# Shaping a minibinder against a plant leucine-rich repeat protein

The starting design is a 91-residue minibinder that lays one strand alongside a strand of its target, a Rosaceae protein containing a plant-type leucine-rich repeat N-terminal domain. All structures and outcomes here are model-based predictions, untested by experiment.

Target sequence: MKTLLHYLFLLCFNILLPAVHSQCIKDQQQSLLLLKKSLQFDQPSYSTKVISWNSSTDCCSWVGVNCTSNGHVVGLDLSSETISGGIDNASSLFHLQHLQSLNLADNDFDYGSRIPSAIGKLVKLRYLNLSYNNGYSGKIPIEISRLTRLVVLDISQSNYSLEAPNISILFQNLTELAELYFDTVDLPAQGANWSQT

Starting binder sequence: MKGKLIKIPKEIESEYSFGLKPGKTLTLYLKNGFAILVQLKSGDLYRLPFPVSEYDIKEIIEEAKKTAEKSSPELKEKLLKVAEDLEKKYS

Folding the sequences together gives this model.
Amino acid sequence: MKTLLHYLFLLCFNILLPAVHSQCIKDQQQSLLLLKKSLQFDQPSYSTKVISWNSSTDCCSWVGVNCTSNGHVVGLDLSSETISGGIDNASSLFHLQHLQSLNLADNDFDYGSRIPSAIGKLVKLRYLNLSYNNGYSGKIPIEISRLTRLVVLDISQSNYSLEAPNISILFQNLTELAELYFDTVDLPAQGANWSQT
Amino acid sequence: MKGKLIKIPKEIESEYSFGLKPGKTLTLYLKNGFAILVQLKSGDLYRLPFPVSEYDIKEIIEEAKKTAEKSSPELKEKLLKVAEDLEKKYS
């Protein structure tokens, strides 16, 4: 029963619905599109998530983007996208203030890349995965101590060691932390005492 | 010797606590091992280490349960909760 009148009825029904069909809040969609524009890829043909983001679709439908029922972006999975750069302290990524889960694991950041201190702006994070990014080195930013809602932190690296600041200061406020992946950071108490068991 | 429960001496507790609060647990995933940290409400800090180059999560779950059955009521409760959470995550 798909007559021309039926199709006109469906079209009219869509016009009479509330004007907003997007679940994504516009400021967050713009931040994600700016992020896409700034990202650098070693092998763009291997992107399976970010390549599909476009302004003609709702950001809460994008691969790697998870939203609440109210249209807030709370999850962002950019893992295994061959990202090599484009995430520094000025990145629009750090405007996603509702973010609870961020996965940047298994990318190809250039040698000498630093974990941006602006990560500390994402104070609602419960899950942060920056593992196995090839080029991350240098100091773990103390601003991670601001992420007091973290439950899982994975900053394991395969190629280069991260330098931990004072461990007590870094973790003293992370009272919800349940899982810590820290395999590229030499913790003096860990090495000596582990071998004595 | 893997999975042998160790009470952390007070002299070095700050090196192992990782911001842990009394009554909380923390699971550590390390390249050369795995560990469960438990801080009792008393402040006493315990560690259950598995210092192997490759850990078997099923073996860790079983050892946590065995250790829990030999532990004081609060420590038993915490270790069983960790074992349950690991089963949920990996089974």

Residues numbered above 91 belong to the target, and the rest to the binder unless stated otherwise. In the binder's second strand, Thr27 and Tyr29 form backbone hydrogen bonds with Ala178, Leu180 and Phe182. Phe18 rests against the hydrophobic Ile167, Phe171, Leu180 and Leu187, while Leu30, Ala35, Arg47 and Pro49 meet Trp194. Lys89, in the third helix, forms a salt bridge with Glu179 and a hydrogen bond with Tyr181.

## 1. p.Tyr16Met

Predicted binding by this mutant trails that of the starting design. In the first helix, Tyr16 packs against Asn193 and hydrogen-bonds to it. Methionine lacks the ring and hydroxyl, which may explain why no reliable binding position emerges.

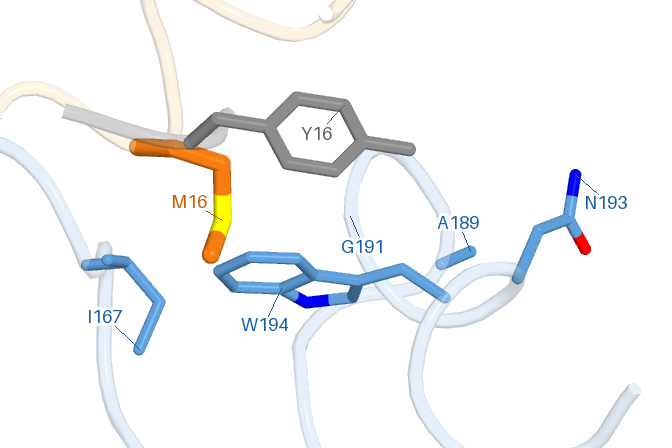
Close-up of p.Tyr16Met near Asn193 and Trp194, with the old side chain gray, the new one orange and target residues blue. Here and below, any dashes link polar atoms that lie close in one sampled model; the text follows the consensus of the predictions, so the two can differ.

## 2. p.Gly19Ile

Modelled with the target, this mutant is seemingly a weaker binder. Gly19 lies in a loop that grazes Phe171, Gln172 and Thr175. A branched side chain may crowd or strain that loop, and the mutant's placement is uncertain.

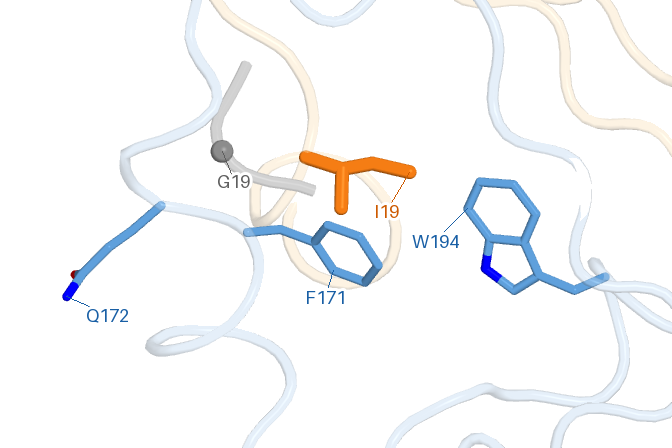
p.Gly19Ile with target Phe171, Gln172 and Trp194.

## 3. p.Tyr16Met + p.Thr27Ile + p.Pro49Ser

With these mutations, the binder is predicted to bind more tightly. Met16 trades Asn193 for the hydrophobic ring of Trp194, Ile27 keeps the strand pairing, and Ser49, in the fourth strand, leaves Trp194. Lys4 gains contact with Thr197, and Ser14 with Ser168. Since p.Tyr16Met alone fares worse, its companions evidently matter, though their contributions cannot be separated. All three are carried forward in the best design so far.

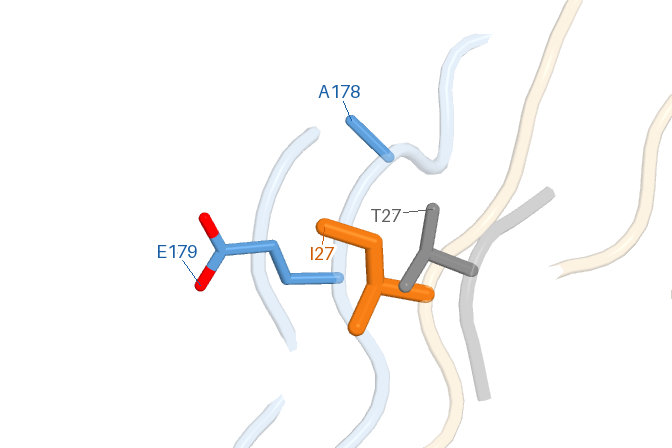
p.Thr27Ile beside target Ala178 and Glu179.

## 4. p.Lys4Tyr + p.Thr25Ser + p.Arg47Glu

This mutant is predicted to be a far weaker binder than the best design so far, and has no dependable fit. Beforehand, Lys4 hydrogen-bonds to Thr197, Thr25 skims Leu177 and Ala178, and Arg47 lies against Trp194. A carboxylate may suit that ring poorly, but any of the three could be responsible.

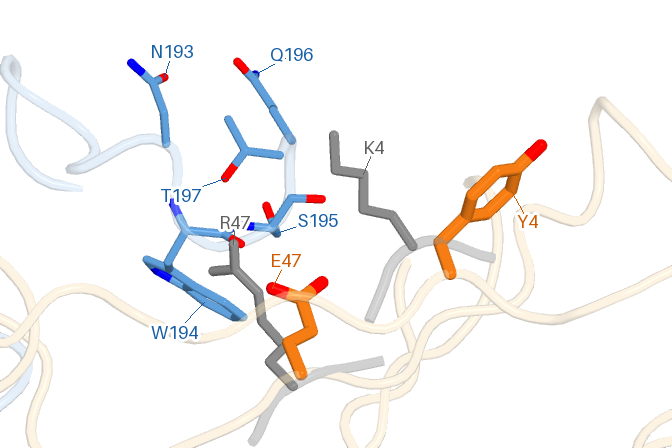
p.Arg47Glu and p.Lys4Tyr near target residues Asn193 to Thr197.

## 5. p.Glu15Ala + p.Leu26Ile + p.Lys31Arg

Computed binding falls below that of the best design so far. Position 15 remains marginal in the first helix, and the loop residue Arg31 adds a backbone hydrogen bond to Asp183 and contact with Thr184. Ile26, however, loses leucine's contact with Glu179, a possible cost of branching nearer the backbone.

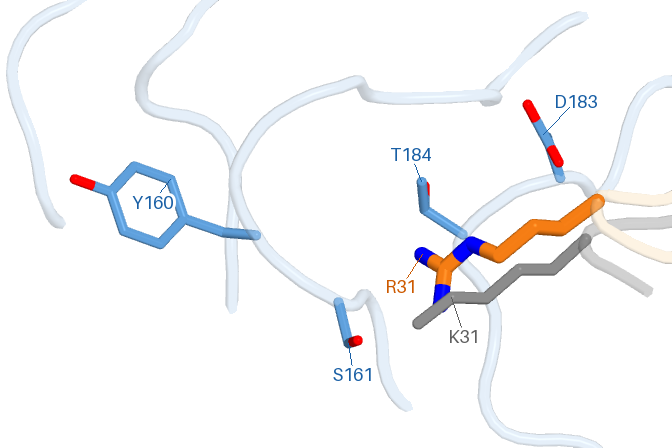
p.Lys31Arg with target Tyr160, Asp183 and Thr184.

## 6. p.Lys4Gln

In the model, this mutant seems no different as a binder. Glutamine gives up lysine's packing and hydrogen bond at Thr197, suggesting that this first-strand contact contributes little. Lys4 stays.

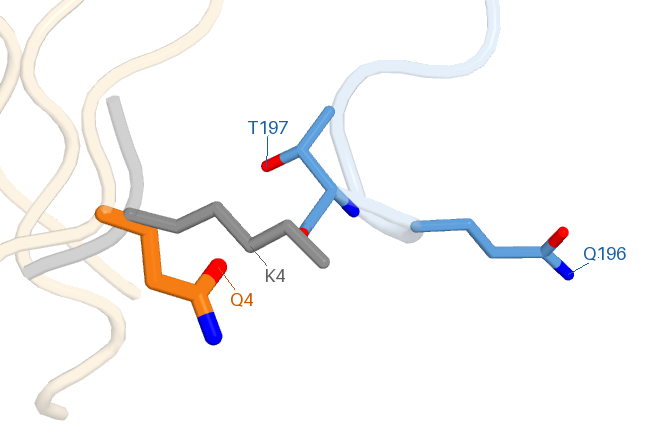
p.Lys4Gln near target Gln196 and Thr197.

## 7. p.Phe18Lys + p.Ile27Pro + p.Tyr29Arg

With these mutations, predicted binding is far weaker and no credible complex forms. Lysine replaces a ring nestled among hydrophobic target residues, proline lacks the amide hydrogen used in strand pairing, and arginine removes the ring lying against Tyr181. Each could do harm.

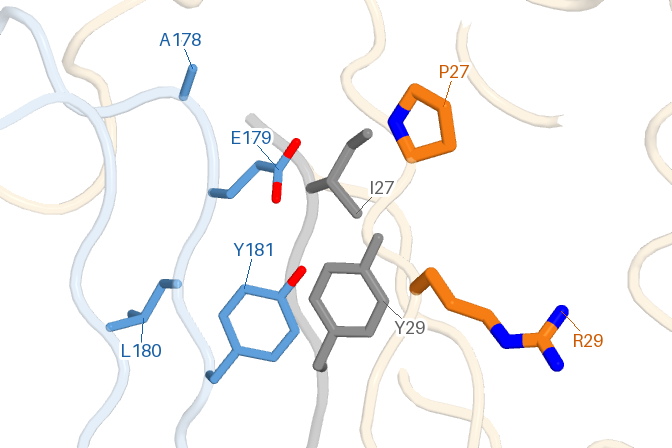
p.Tyr29Arg and p.Ile27Pro, laid onto the earlier design's pose beside target residues Ala178 to Tyr181.

## 8. p.Leu26Val + p.Ile27Val + p.Ser49Thr

This mutant is expected to be a weaker binder. Val27 preserves the backbone bonds and Thr49 only brushes Thr197. Val26, like Ile26, loses Glu179, which hints that leucine's reach is useful, although neither replacement is tested alone.

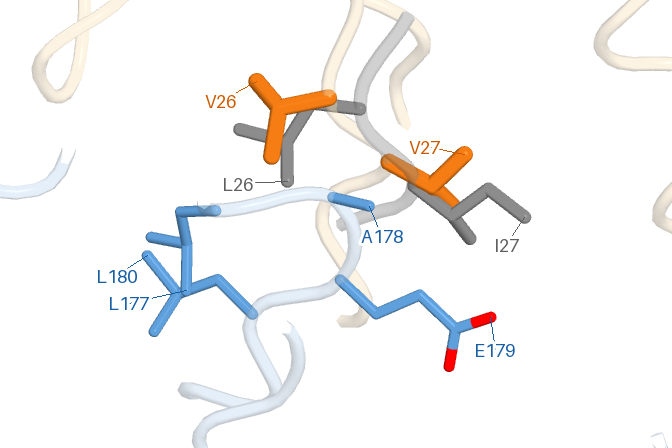
p.Leu26Val and p.Ile27Val along target residues Leu177 to Leu180.

## 9. p.Ile12Asn + p.Tyr29Met + p.Lys31His

Predicted binding trails that of the best design so far. Position 12, in the first helix, stays clear of the target. Met29 retains Tyr181 but drops a backbone bond to Asp183, and His31 leaves Asp183 to hydrogen-bond with Tyr160. The new contact may not repay those losses.

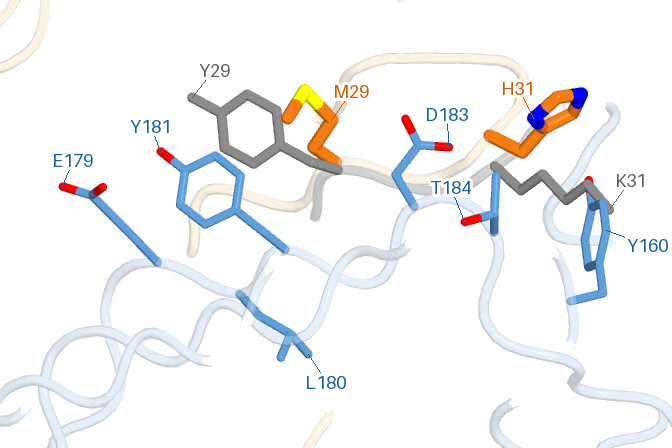
p.Tyr29Met and p.Lys31His with target Tyr160, Tyr181 and Asp183.

## 10. p.Glu15Asp + p.Ile27His + p.Lys89Ala

As modelled, this mutant is a far weaker binder, with no trustworthy placement. Alanine cannot reproduce Lys89's bonds to Glu179 and Tyr181. That loss is a plausible cause, but histidine in the paired strand or aspartate in the helix could also contribute.

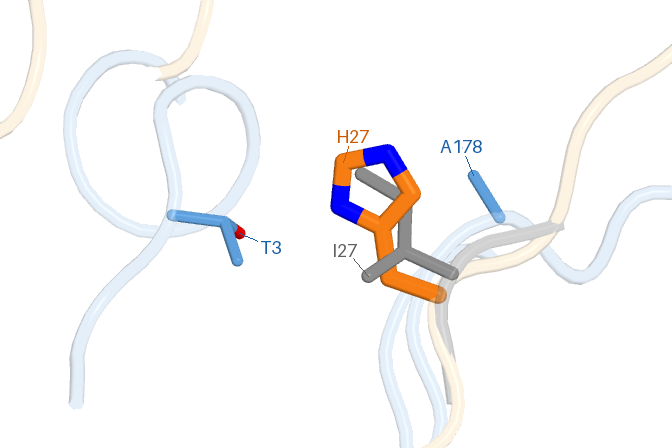
p.Ile27His near the target's Thr3 and Ala178.

## 11. p.Ile12Gln + p.Pro51Asp + p.Thr67Val

With these mutations, the binder is predicted to hold the target more tightly. They lie in the first helix, fourth strand and second helix, and none makes steady target contact before or after. Leu30 gains Phe182, while the Lys4 packing and Ser14 hydrogen bond disappear. The contacts offer no clear explanation. This becomes the best design so far.

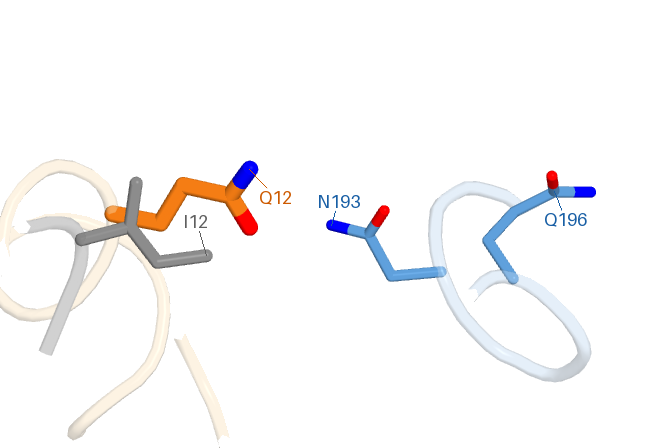
p.Ile12Gln with target Asn193 and Gln196.

## 12. p.Glu15Asp + p.Gly19Ala + p.Phe50Tyr

This mutant is predicted to be a far weaker binder. Ala19 gains a backbone bond to Phe171 and rests on Thr175, but the binder shifts, Asp15 only grazes Trp194, and Tyr50 loses phenylalanine's faint contact with it. Together with p.Gly19Ile, this tentatively suggests that the loop prefers glycine.

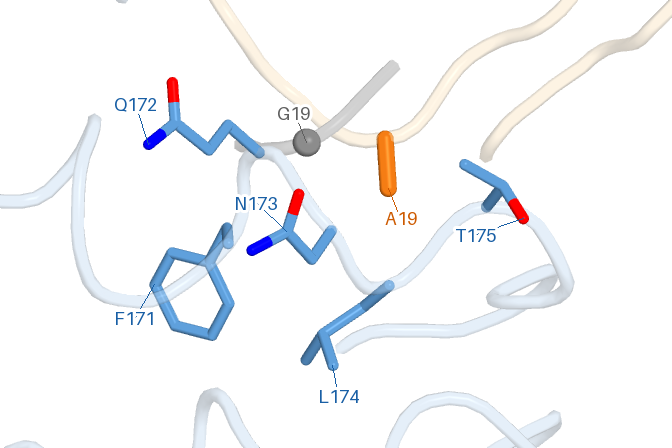
p.Gly19Ala beside target residues Phe171 to Thr175.

## 13. p.Tyr29Leu

Computed binding resembles that of the best design so far. Leucine keeps the strand pairing and Tyr181 contact, exchanging Glu179 for Asp183. An aromatic ring therefore seems dispensable here, though Tyr29 is retained.

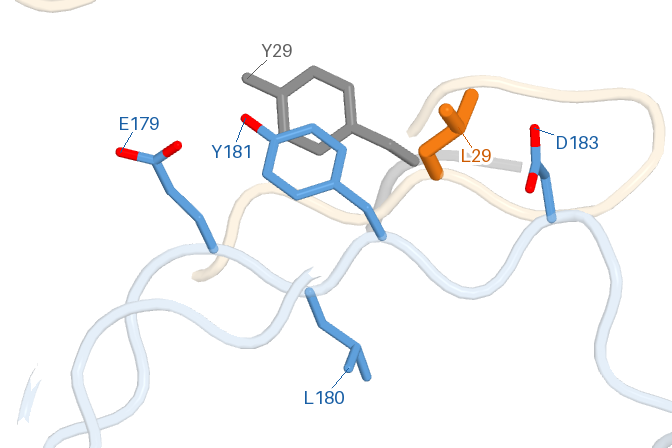
p.Tyr29Leu with target Glu179, Tyr181 and Asp183.

## 14. p.Arg47Leu

Modelled with the target, this mutant is seemingly a far stronger binder. Arg47 by now only skims Asn193 and Trp194, whereas leucine packs against Pro188 and Trp194. The binder shifts: Met16 reaches Pro188, Gln12 hydrogen-bonds to the Gly191 backbone, and Glu15 bonds to Asn193. A nonpolar side chain probably suits these two rings better than a charged one. The mutation joins the best design so far.

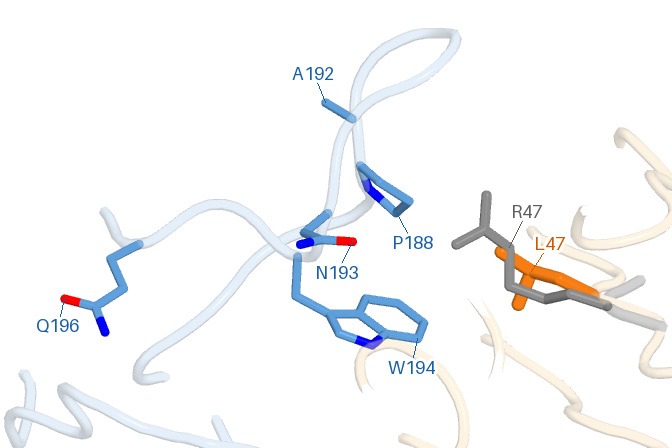
p.Arg47Leu with target Pro188, Asn193 and Trp194.

## 15. p.Lys21Asn + p.Tyr29Met + p.Leu37Ser

With these mutations, predicted binding is far weaker and the binder's position is unresolved. Asparagine shortens a loop side chain resting on Thr175, and methionine replaces the ring against Tyr181. Leu37 in the third strand scarcely meets Trp194, so serine might instead disturb the binder's own fold. The cause remains open.

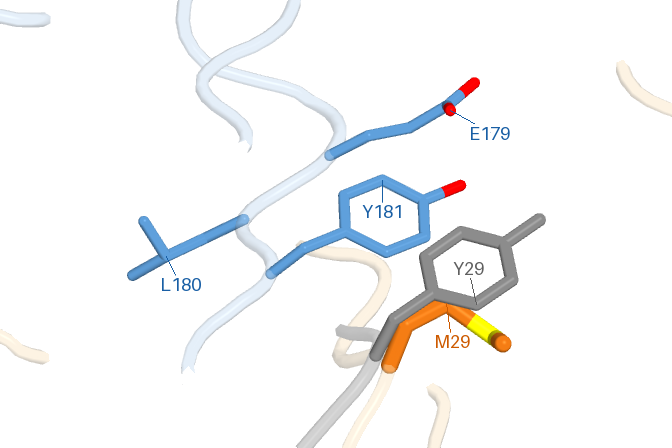
p.Tyr29Met beside target Glu179, Leu180 and Tyr181.

## 16. p.Thr25Trp

This mutant is expected to be a far weaker binder. Like threonine, tryptophan only brushes Leu177 and Ala178. Elsewhere, the Gln12 and Glu15 hydrogen bonds and Met16's contact with Pro188 vanish, while Lys4 and Ile6 meet Thr197. The effect appears indirect, and the local contacts do not explain it.

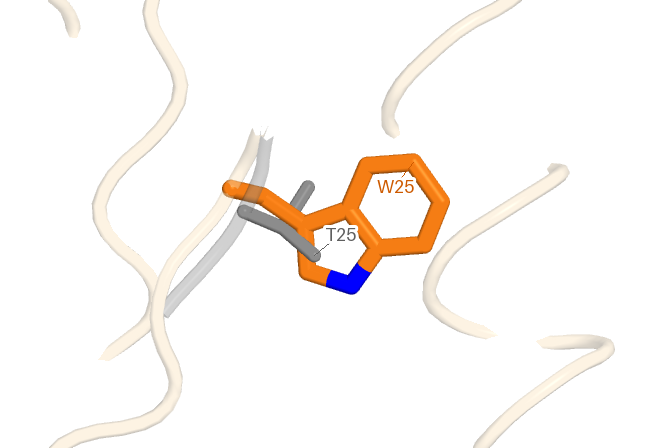
p.Thr25Trp, with no target residue close enough to be drawn.

## 17. p.Glu15Tyr

Predicted binding falls far behind that of the best design so far. Tyrosine settles against Gln190, abandoning glutamate's hydrogen bond to Asn193. Gln12 loses Gly191, and Met16 loses Pro188 and Asn193. In this arrangement, glutamate probably helps seat the helix against the target loop.

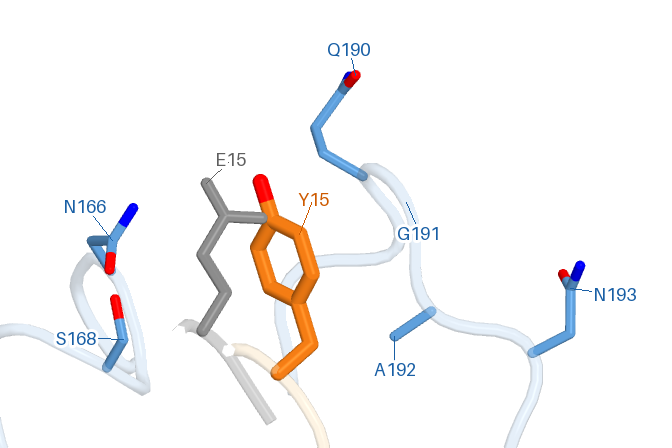
p.Glu15Tyr with target Gln190, Gly191 and Asn193.

## 18. p.Leu28Tyr + p.Leu30Phe + p.Phe34Trp

In the model, this mutant is a far weaker binder and finds no convincing fit. Leu28 ordinarily packs against Leu180 and Trp194, Leu30 against Val185, Asp186, Leu187 and Trp194, and Phe34 grazes Leu187. Enlarging all three may overfill this largely hydrophobic region.

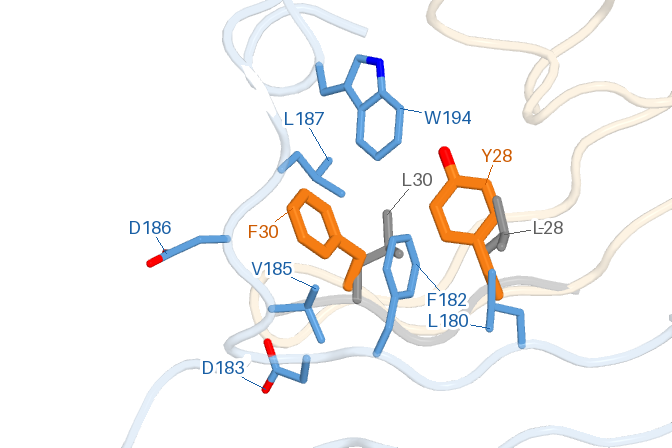
p.Leu30Phe and p.Leu28Tyr among target Leu180, Val185, Leu187 and Trp194.

## What the target favors

The best design overall is mutant 14, predicted to bind far more strongly than the start, with a confidently modelled interface. It carries p.Ile12Gln + p.Tyr16Met + p.Thr27Ile + p.Arg47Leu + p.Pro49Ser + p.Pro51Asp + p.Thr67Val.

Final binder sequence: MKGKLIKIPKEQESEMSFGLKPGKTLILYLKNGFAILVQLKSGDLYLLSFDVSEYDIKEIIEEAKKVAEKSSPELKEKLLKVAEDLEKKYS

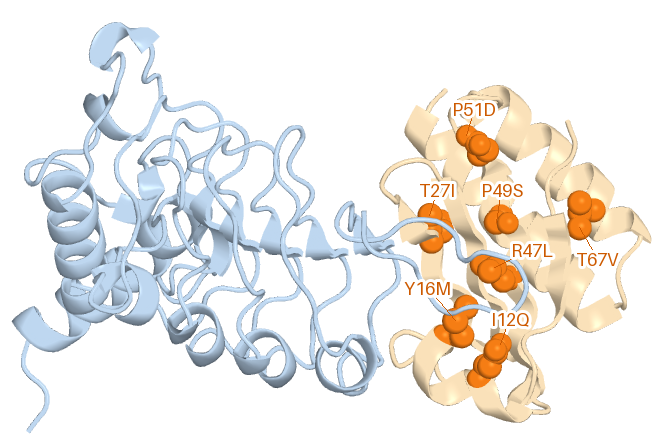
The final complex, with the target pale blue, the binder pale orange and side chains that differ from the start as orange spheres.

The predictions favor a paired strand beside a hydrophobic cluster. Positions 27 and 29 supply backbone bonds to Ala178, Leu180 and Phe182, with isoleucine serving at 27 and tyrosine or leucine at 29. Met16, Phe18, Leu28, Leu30 and Leu47 surround Trp194, and leucine at 47 is the clearest single gain.

Polar contacts border this cluster: Gln12 with Gly191, Glu15 with Asn193, Asn32 with Asp186, and Lys89 with Glu179 and Tyr181. The predictions disfavor bulky replacements at 15, 19 and 25. Less certainly, because the mutations come in groups, they argue against charge at 18 or 47, proline in the paired strand, replacing Leu26 or Lys89, and larger rings at 28, 30 and 34.